Side-chain changes in a nanobody against PRTRC system protein C

The surface in question is a short strand, the loop that follows it and a neighbouring helix on PRTRC system protein C from Betaproteobacteria. It offers a mix of aromatic rings, small polar side chains and backbone groups, and the binder covering it is a 122-residue nanobody. Every structure and every shift in binding described here is computed, and none has been checked by measurement.

Target sequence: MKTETLIREFRYNGAKLADPSPTFSLQQVRDFYGNTYPEIVNAEIEGPEVAGNRNVYTFRRAVGTKG

Starting nanobody: QVQLVETGGGLVQPGGSLRLSCTASGYTLDNYQDNWVRQAPGKGLEWLSGIGSRNGTIYYVDSVKGRFTISRDNAKNTLYLQMNSLQPDDTAVYFCARIEVSPSGKSTHVYWGQGTQVTVSS

Here is the predicted structure of the unmutated complex.
């Protein structure tokens, strides 16, 4: 499966974030939003979860400690 | 809707400096982030730096840190990139991009400029 066959969708704290460019890596998208959402730069990248014609990625802050 | 126009590109020798400008016009929201992004010949887009409208936090990619400075003049609705110590591998089309956050905070929109060419060559 080529990554370009599904549309990327990004989510953070209940917001849908526009994909700035299909050529950005997932980390580049996360970091691109760092001046809007300063804590996003520390977020984990979850997904993809397929929904119809989309790959859905969620940026989620790591919280707490797990061993 | 916002429109972004870049200016200030050109040909410069290695070690030289340029200042790029990006002027925003049209309707703008008050919660946004402005960014500089470049595309070298045959390469993908590379995010360089960004600055937010509310908290003003500035980030730089490591390859330009110390050489490039992002700033904004709100009275002129203009974003700047001061580029010093330019080298041939800085040759690229430089774009500005704005992320606007919707009034509800539940979505964002991205706007791109048309780009300005920077060529570093002797």
């Amino acid at each position: 499966m080529k990554t370009e066959t599904l549309i990327r969708e990004f989510r953070y704290n209940g917001a849908k974030l526009a994909d700035p460019s299909p050529t950005f890596s997932l980390q580049q998208v996360r970091d691109f939003y760092g001046n809007t959402y300063p804590e996003i730069v520390n977020a984990e990248i979850e997904g993809p979860e397929v929904a119809g014609n989309r790959n859905v990625y969620t940026f989620r802050r790591a919280v707490g400690t797990k061993g | 809707q916002v429109q972004l126009v870049e200016t200030g590109g050109g040909l410069v020798q290695p070690g030289g400096s340029l200042r790029l400008s990006c002027t925003a016009s049209g309707y703008t929201l008050d919660n946004y982030q402005d960014n500089w992004v470049r595309q070298a010949p045959g390469k993908g887009l590379e995010w360089l730096s960004g600055i937010g409208s509310r908290n003003g936090t500035i980030y730089y990619v490591d390859s330009v840190k110390g050489r490039f400075t992002i700033s904004r003049d709100n009275a002129k609705n203009t974003l700047y990139l001061q580029m010093n110590s330019l080298q041939p591998d800085d040759t690229a089309v430089y774009f500005c991009a704005r992320i606007e956050v919707s009034p509800s905070g539940k979505s964002t929109h991205v706007y791109w400029g048309q780009g300005t060419q920077v060529t570093v060559s002797s």

Each variant makes one change to the working design, meaning the best design so far, and is compared with it.

For binding to the target, is T108V, in the nanobody's CDR3 loop, an upgrade or a downgrade? Prediction: a downgrade. Valine keeps threonine's branched shape but replaces its hydroxyl with a methyl, giving up side-chain hydrogen bonding. Neither the starting design nor this variant can be placed reliably on the target, so no particular contact can be blamed.

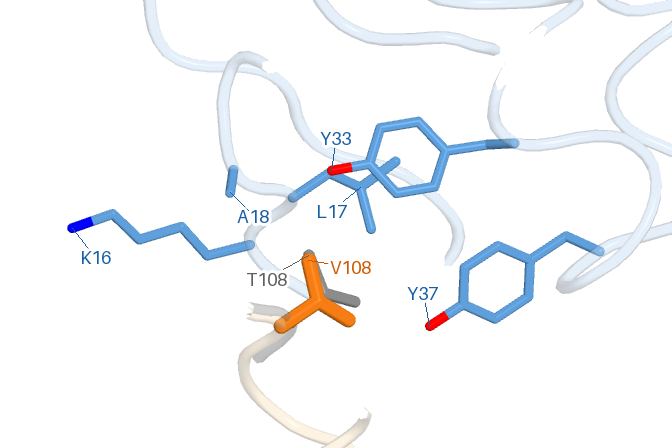
T108V, with the old side chain in gray, the new one in orange and target residues K16, L17, A18, Y33 and Y37 in blue. Only one of the repeated predictions is pictured each time, with dashes for its possible hydrogen bonds; some don't hold up in repeat predictions, and the text doesn't count them.

If the working design acquires V110Y, also in CDR3, which way does binding move? Prediction: downward, most likely. A compact hydrophobic side chain becomes a large aromatic one. Bulk may be the trouble, but the binding position is uncertain with either residue.

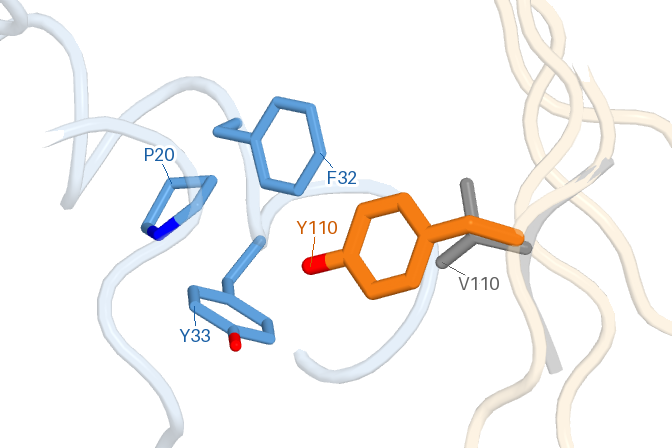
V110Y near target P20, F32 and Y33, with the old binder laid onto the new pose.

With G52L in CDR2, would the nanobody hold the target more firmly? Prediction: no, less firmly. Leucine adds a greasy, branched side chain and removes some of glycine's backbone freedom. Without a dependable model of the complex, we cannot tell which matters.

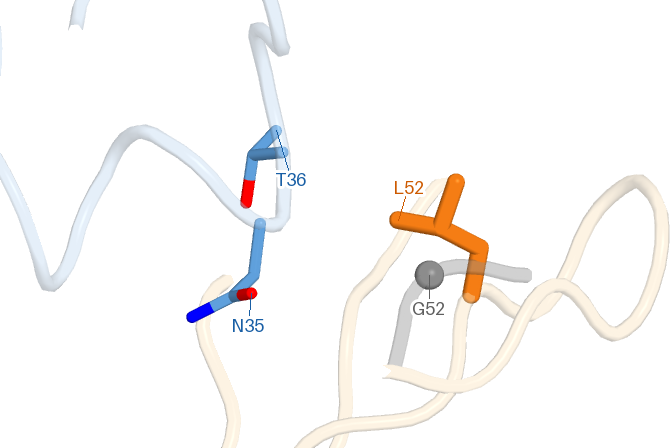
G52L beside target N35 and T36.

Does T108K cost us anything in binding? Prediction: yes, some binding is lost. This puts a long, flexible, positively charged side chain in place of a short neutral one in CDR3. The geometry again stays unresolved, and the starting sequence remains the working design.

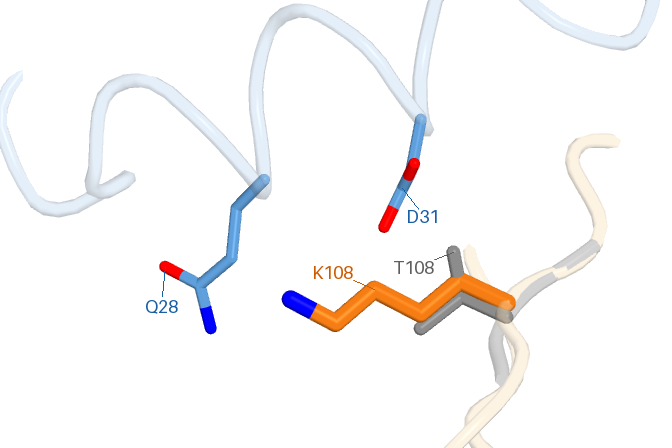
T108K near target Q28 and D31, with the old binder laid onto the new pose.

Does Y59K, in CDR2, reduce affinity for the target? Prediction: no, affinity seems to rise greatly. The nanobody now settles into a well-defined position, where its K59 hydrogen bonds to the backbone of target G34 and rests against target N35. Lysine plausibly suits this end of the helix because its amine can reach a backbone carbonyl while its carbon chain lies along the surface. Y59K is carried forward.

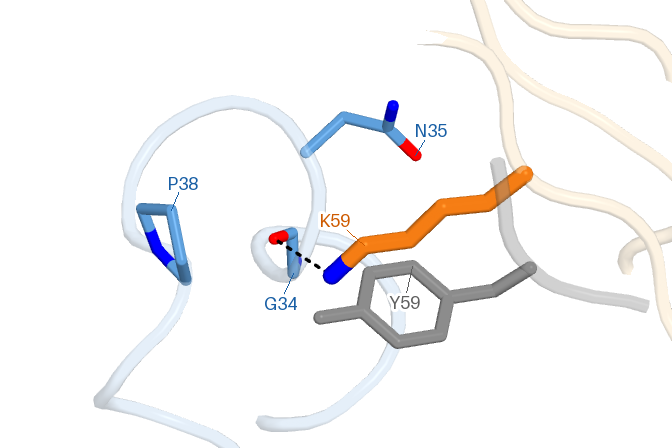
Y59K with target G34, N35 and P38.

With V110L, is binding tightened or loosened? Prediction: loosened, by the look of it. Valine sits against both P20 and F32 of the target, whereas leucine keeps only P20. Nearby, the nanobody's framework residue W112 loses its packing and hydrogen bond with target P20, and its K59 loses the bond to target G34. Together with the tyrosine variant, this suggests there is little room for anything larger than valine.

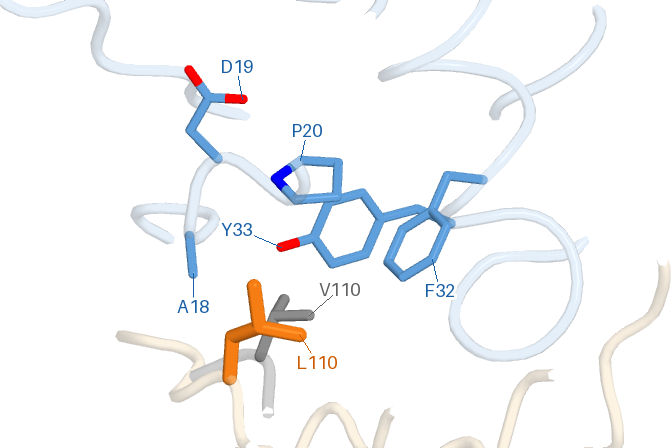
V110L among target A18, D19, P20, F32 and Y33.

Is G52Y an upgrade or a downgrade for binding? Prediction: an upgrade. Glycine makes no lasting contact here, while tyrosine lies against target N35 and T36, so its flat ring probably covers surface that was going unused. Leucine did not help at this position, which may reflect its different shape or the absence of K59 in that variant. G52Y joins Y59K in the working design.

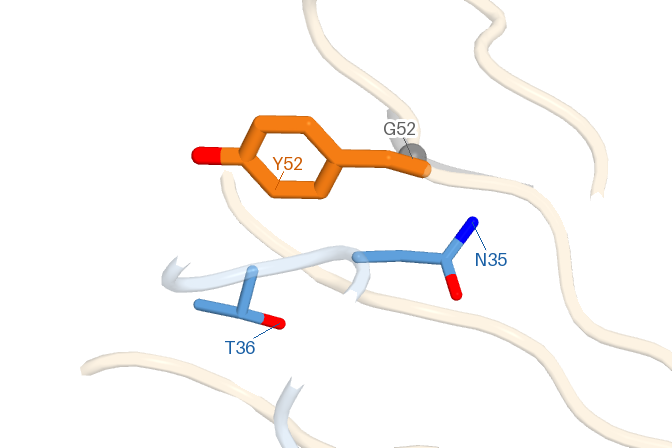
G52Y beside target N35 and T36.

Suppose CDR3 acquires K106N: where does binding go? Prediction: probably nowhere; it stays about level. Both residues form the same backbone-to-backbone hydrogen bond with K16 in the target's strand. That bond uses no side-chain atoms, which may be why lysine's length and charge seem dispensable. The working design keeps K106.

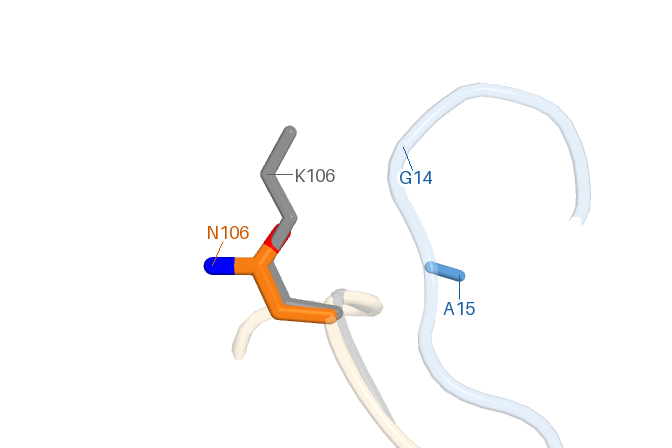
K106N near target G14 and A15.

Would V110T give the nanobody a firmer hold? Prediction: no, a far weaker one. Valine's contacts with target P20 and F32 give way to a complex that can no longer be modelled with confidence. Threonine is nearly the same size, so the likely problem is a hydroxyl placed against nonpolar rings. This position appears to need a side chain that is both compact and hydrophobic.

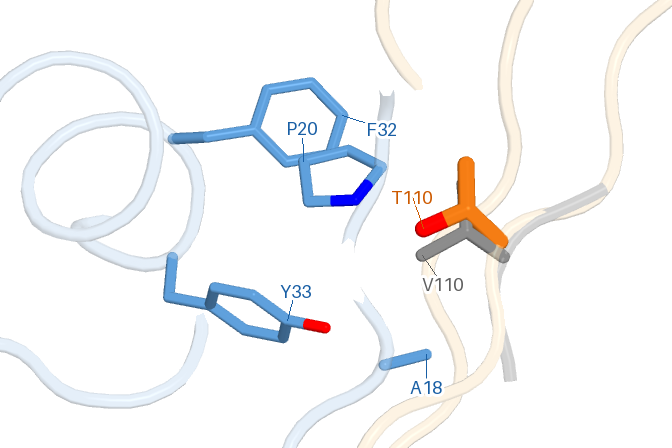
V110T near target A18, P20, F32 and Y33, with the variant laid onto the earlier design's pose.

Is there a price in binding for Y52E? Prediction: yes, a large one. Where tyrosine covers target N35 and T36, glutamate only grazes N35, and Q33 in the nanobody's CDR1 loses its hydrogen bond to the backbone of target F32. A carboxylate is costly to take out of water, and here it apparently finds no partner to make up for the missing ring.

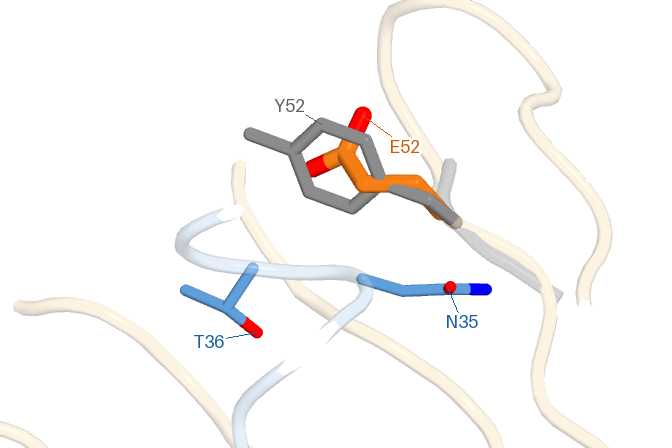
Y52E beside target N35 and T36.

Does Y52W lower the nanobody's affinity? Prediction: yes, affinity seems to fall sharply. Tryptophan merely brushes target N35 and gives up tyrosine's packing on T36. A new contact between nanobody W112 and target F24 does not compensate. Being aromatic is evidently not enough, and the larger fused ring may be unable to sit where tyrosine does.

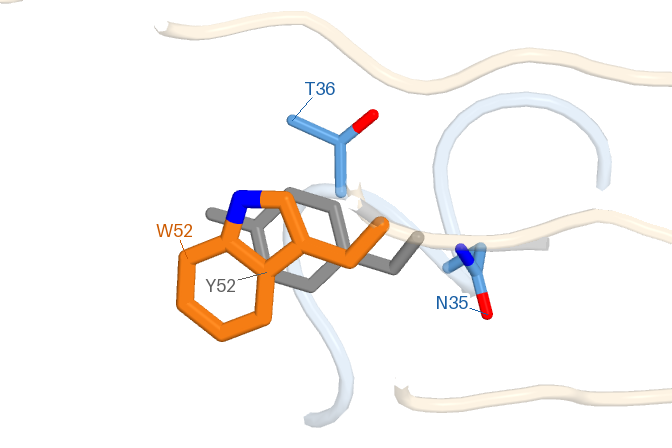
Y52W beside target N35 and T36.

Does T57R, in CDR2, tighten binding or loosen it? Prediction: seemingly neither. The backbone at this position hydrogen bonds to target N35 in both designs. Arginine adds a bond to that residue's backbone and leans on target P38, but the cost of pinning down a long, flexible side chain may cancel the gain. T57 stays.

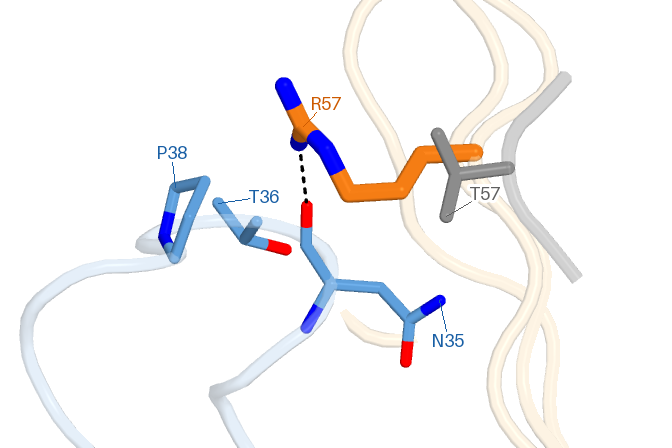
T57R with target N35, T36 and P38.

For binding, does Y52K count as an upgrade or a downgrade? Prediction: a downgrade. Lysine still lies against target N35 and hydrogen bonds to its backbone, which may be why it fares less badly than glutamate or tryptophan. However, the contact with target T36 goes, as do the bonds from nanobody Q33 to the backbone of target F32 and N35. Tyrosine remains in place.

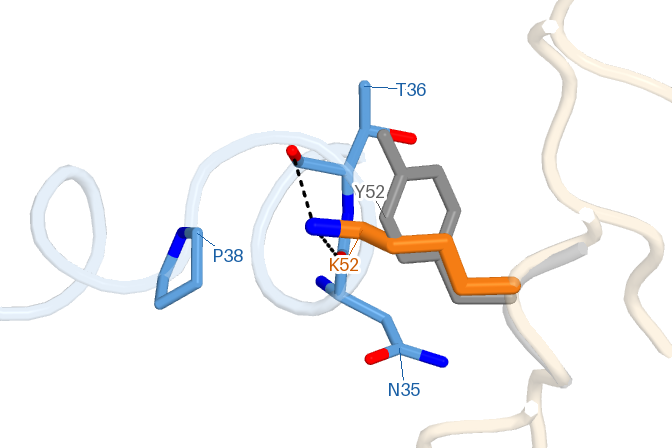
Y52K with target N35, T36 and P38.

If the working design takes on K106E, in which direction does binding move? Prediction: steeply downward, most likely. Glutamate rests on target A15, and the position's backbone bond to target K16 disappears. The pairing along the strand shifts: nanobody S107 now bonds with target K16 and touches L17, while nanobody G105 bonds to target Y37. Meanwhile, nanobody T108 loses its hydrogen bonds to target K16, A18 and Y33. Since neutral asparagine is tolerated, this rearrangement is a likelier cause than the loss of positive charge, though the contacts do not show why glutamate provokes it.

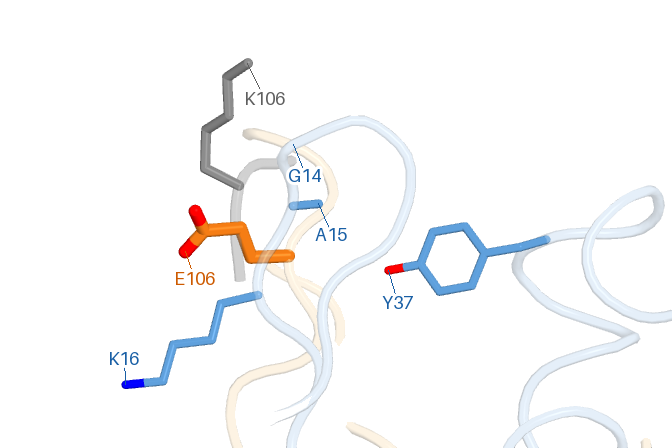
K106E among target G14, A15, K16 and Y37.

Were CDR1 to carry Q33W, would the nanobody grip more firmly? Prediction: no, much less firmly. The glutamine hydrogen bonds to the backbone of target F32, N35 and T36, bonds to the T36 side chain and nestles against target N35. With tryptophan, no reliable binding position emerges. A slim amide can both donate and accept hydrogen bonds, and a bulky indole probably cannot reproduce that network.

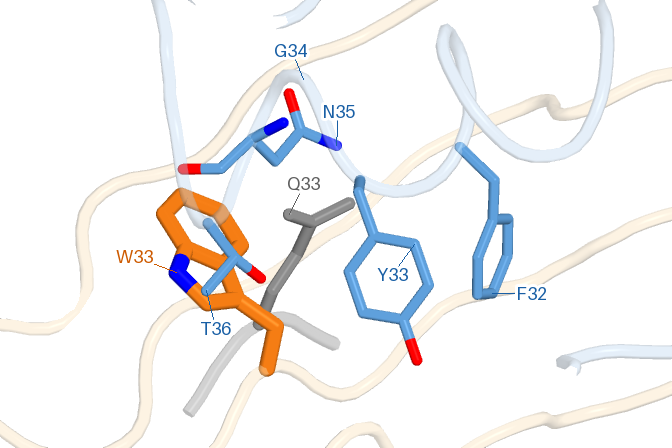
Nanobody Q33W beside target F32, Y33, G34, N35 and T36.

Do we give up any binding with T108S? Prediction: yes, a great deal. Serine preserves the backbone pairing with target K16 and the hydrogen bonds to target Y33 and the A18 backbone. What goes is threonine's packing against Y33, and a new contact from nanobody V110 to target A18 does not make up for it. The missing methyl group seems to matter, perhaps both filling space and steadying the hydroxyl.

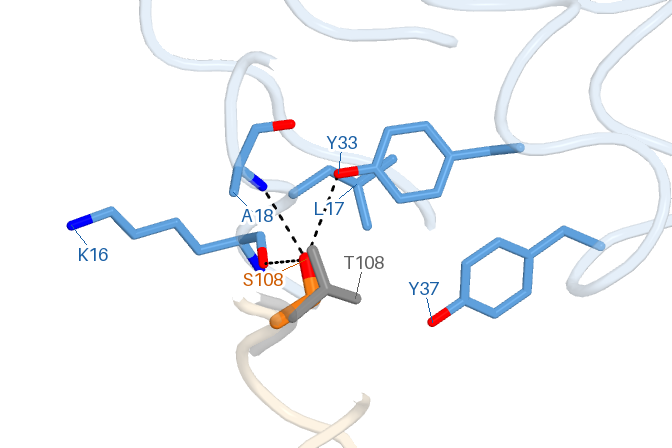
T108S among target K16, L17, A18, Y33 and Y37.

Does G50S, in CDR2, reduce affinity? Prediction: no, affinity seems to increase. Glycine hardly reaches target N35, whereas serine hydrogen bonds to it. Nanobody T57 also gains packing against that asparagine, and nanobody W112 against target F24, although K59 loses its bond to target G34. A small hydroxyl appears to supply a polar partner without crowding the site. G50S is carried forward with Y59K and G52Y.

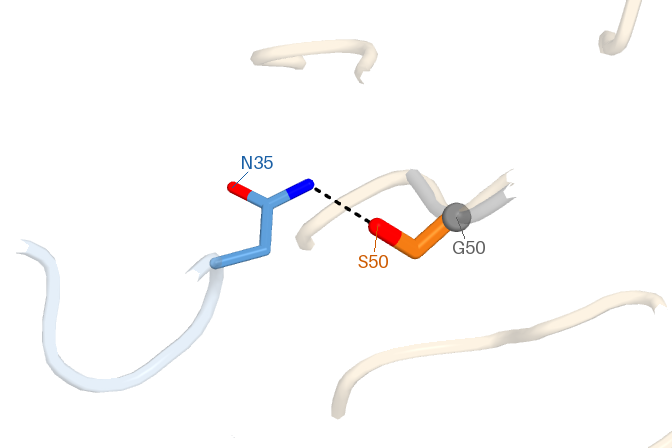
G50S beside target N35.

With G105H in CDR3, is binding tighter or looser? Prediction: neither, by the look of it. Glycine and histidine alike make only glancing contact with target A15, so the added ring probably has little to engage. The working design keeps G105.

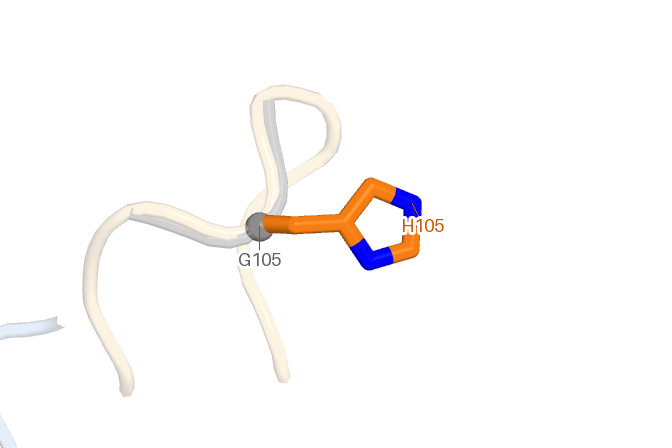
G105H, with no target residue close enough to be drawn.

Is the T108Q variant an upgrade or a downgrade in binding? Prediction: a large downgrade. Glutamine keeps the bond to the backbone of target A18 and the packing on Y33, and it adds contact with target L17 and a bond to Y37. Elsewhere, nanobody V37 meets target F24 and nanobody K59 regains its bond to target G34. Yet the backbone pairing with target K16 and the hydrogen bond to Y33 are gone, suggesting that threonine's close fit is worth more than these additions.

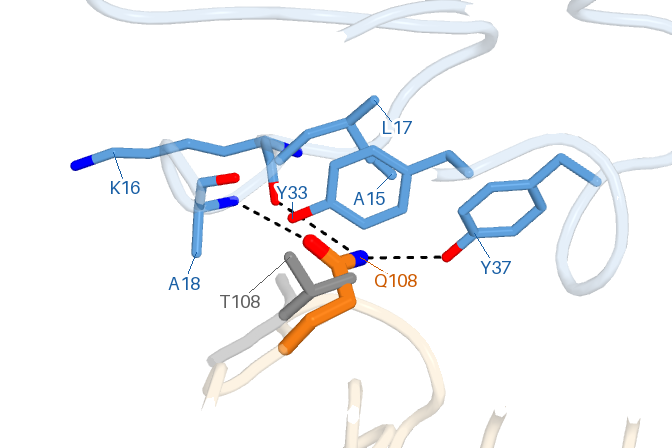
T108Q among target A15, K16, L17, A18, Y33 and Y37.

The best design overall carries G50S, G52Y and Y59K, and is predicted to bind far better than the start, with a confidently modelled interface.

Its sequence: QVQLVETGGGLVQPGGSLRLSCTASGYTLDNYQDNWVRQAPGKGLEWLSSIYSRNGTIKYVDSVKGRFTISRDNAKNTLYLQMNSLQPDDTAVYFCARIEVSPSGKSTHVYWGQGTQVTVSS

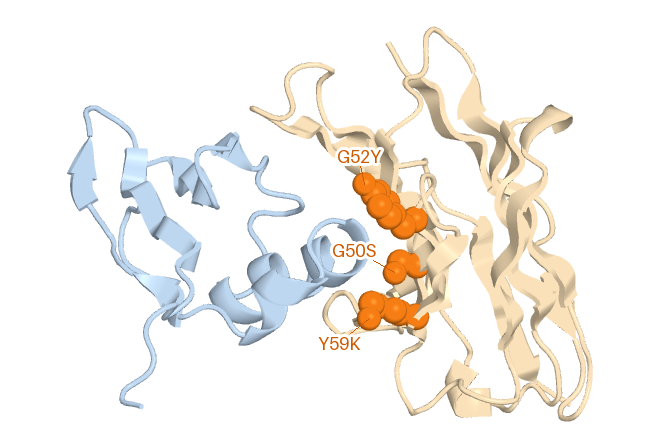
The whole final complex, with the target in pale blue, the nanobody in pale orange and the side chains that differ from the start as orange spheres.

What, then, does this target want from a binder? Around target N35 and T36, at the end of the helix, the predictions favor a close-fitting set of nanobody side chains: glutamine at 33 for its hydrogen bonds, a small hydroxyl at 50, tyrosine at 52 and lysine at 59. They disfavor tryptophan at 33 or 52, a charged residue at 52 and tyrosine at 59.

Along the target's strand, they favor CDR3 backbone pairing with K16 from nanobody positions 106 and 108. Threonine at 108, which both bonds to and presses against target Y33, is preferred to every replacement tried. Position 106 accepts lysine or asparagine, but glutamate is best avoided.

Over the target's nonpolar P20, F24, F32 and Y33, the modelled interface places nanobody N35, L45, W47, I99, V110 and W112. Of these only 110 is varied, and there the predictions favor compact, hydrophobic valine over larger or more polar residues. Extra reach at nanobody positions 57 and 105 brings no expected gain, so the advice is to fit the helix end closely while preserving the strand pairing and the hydrophobic packing beside it.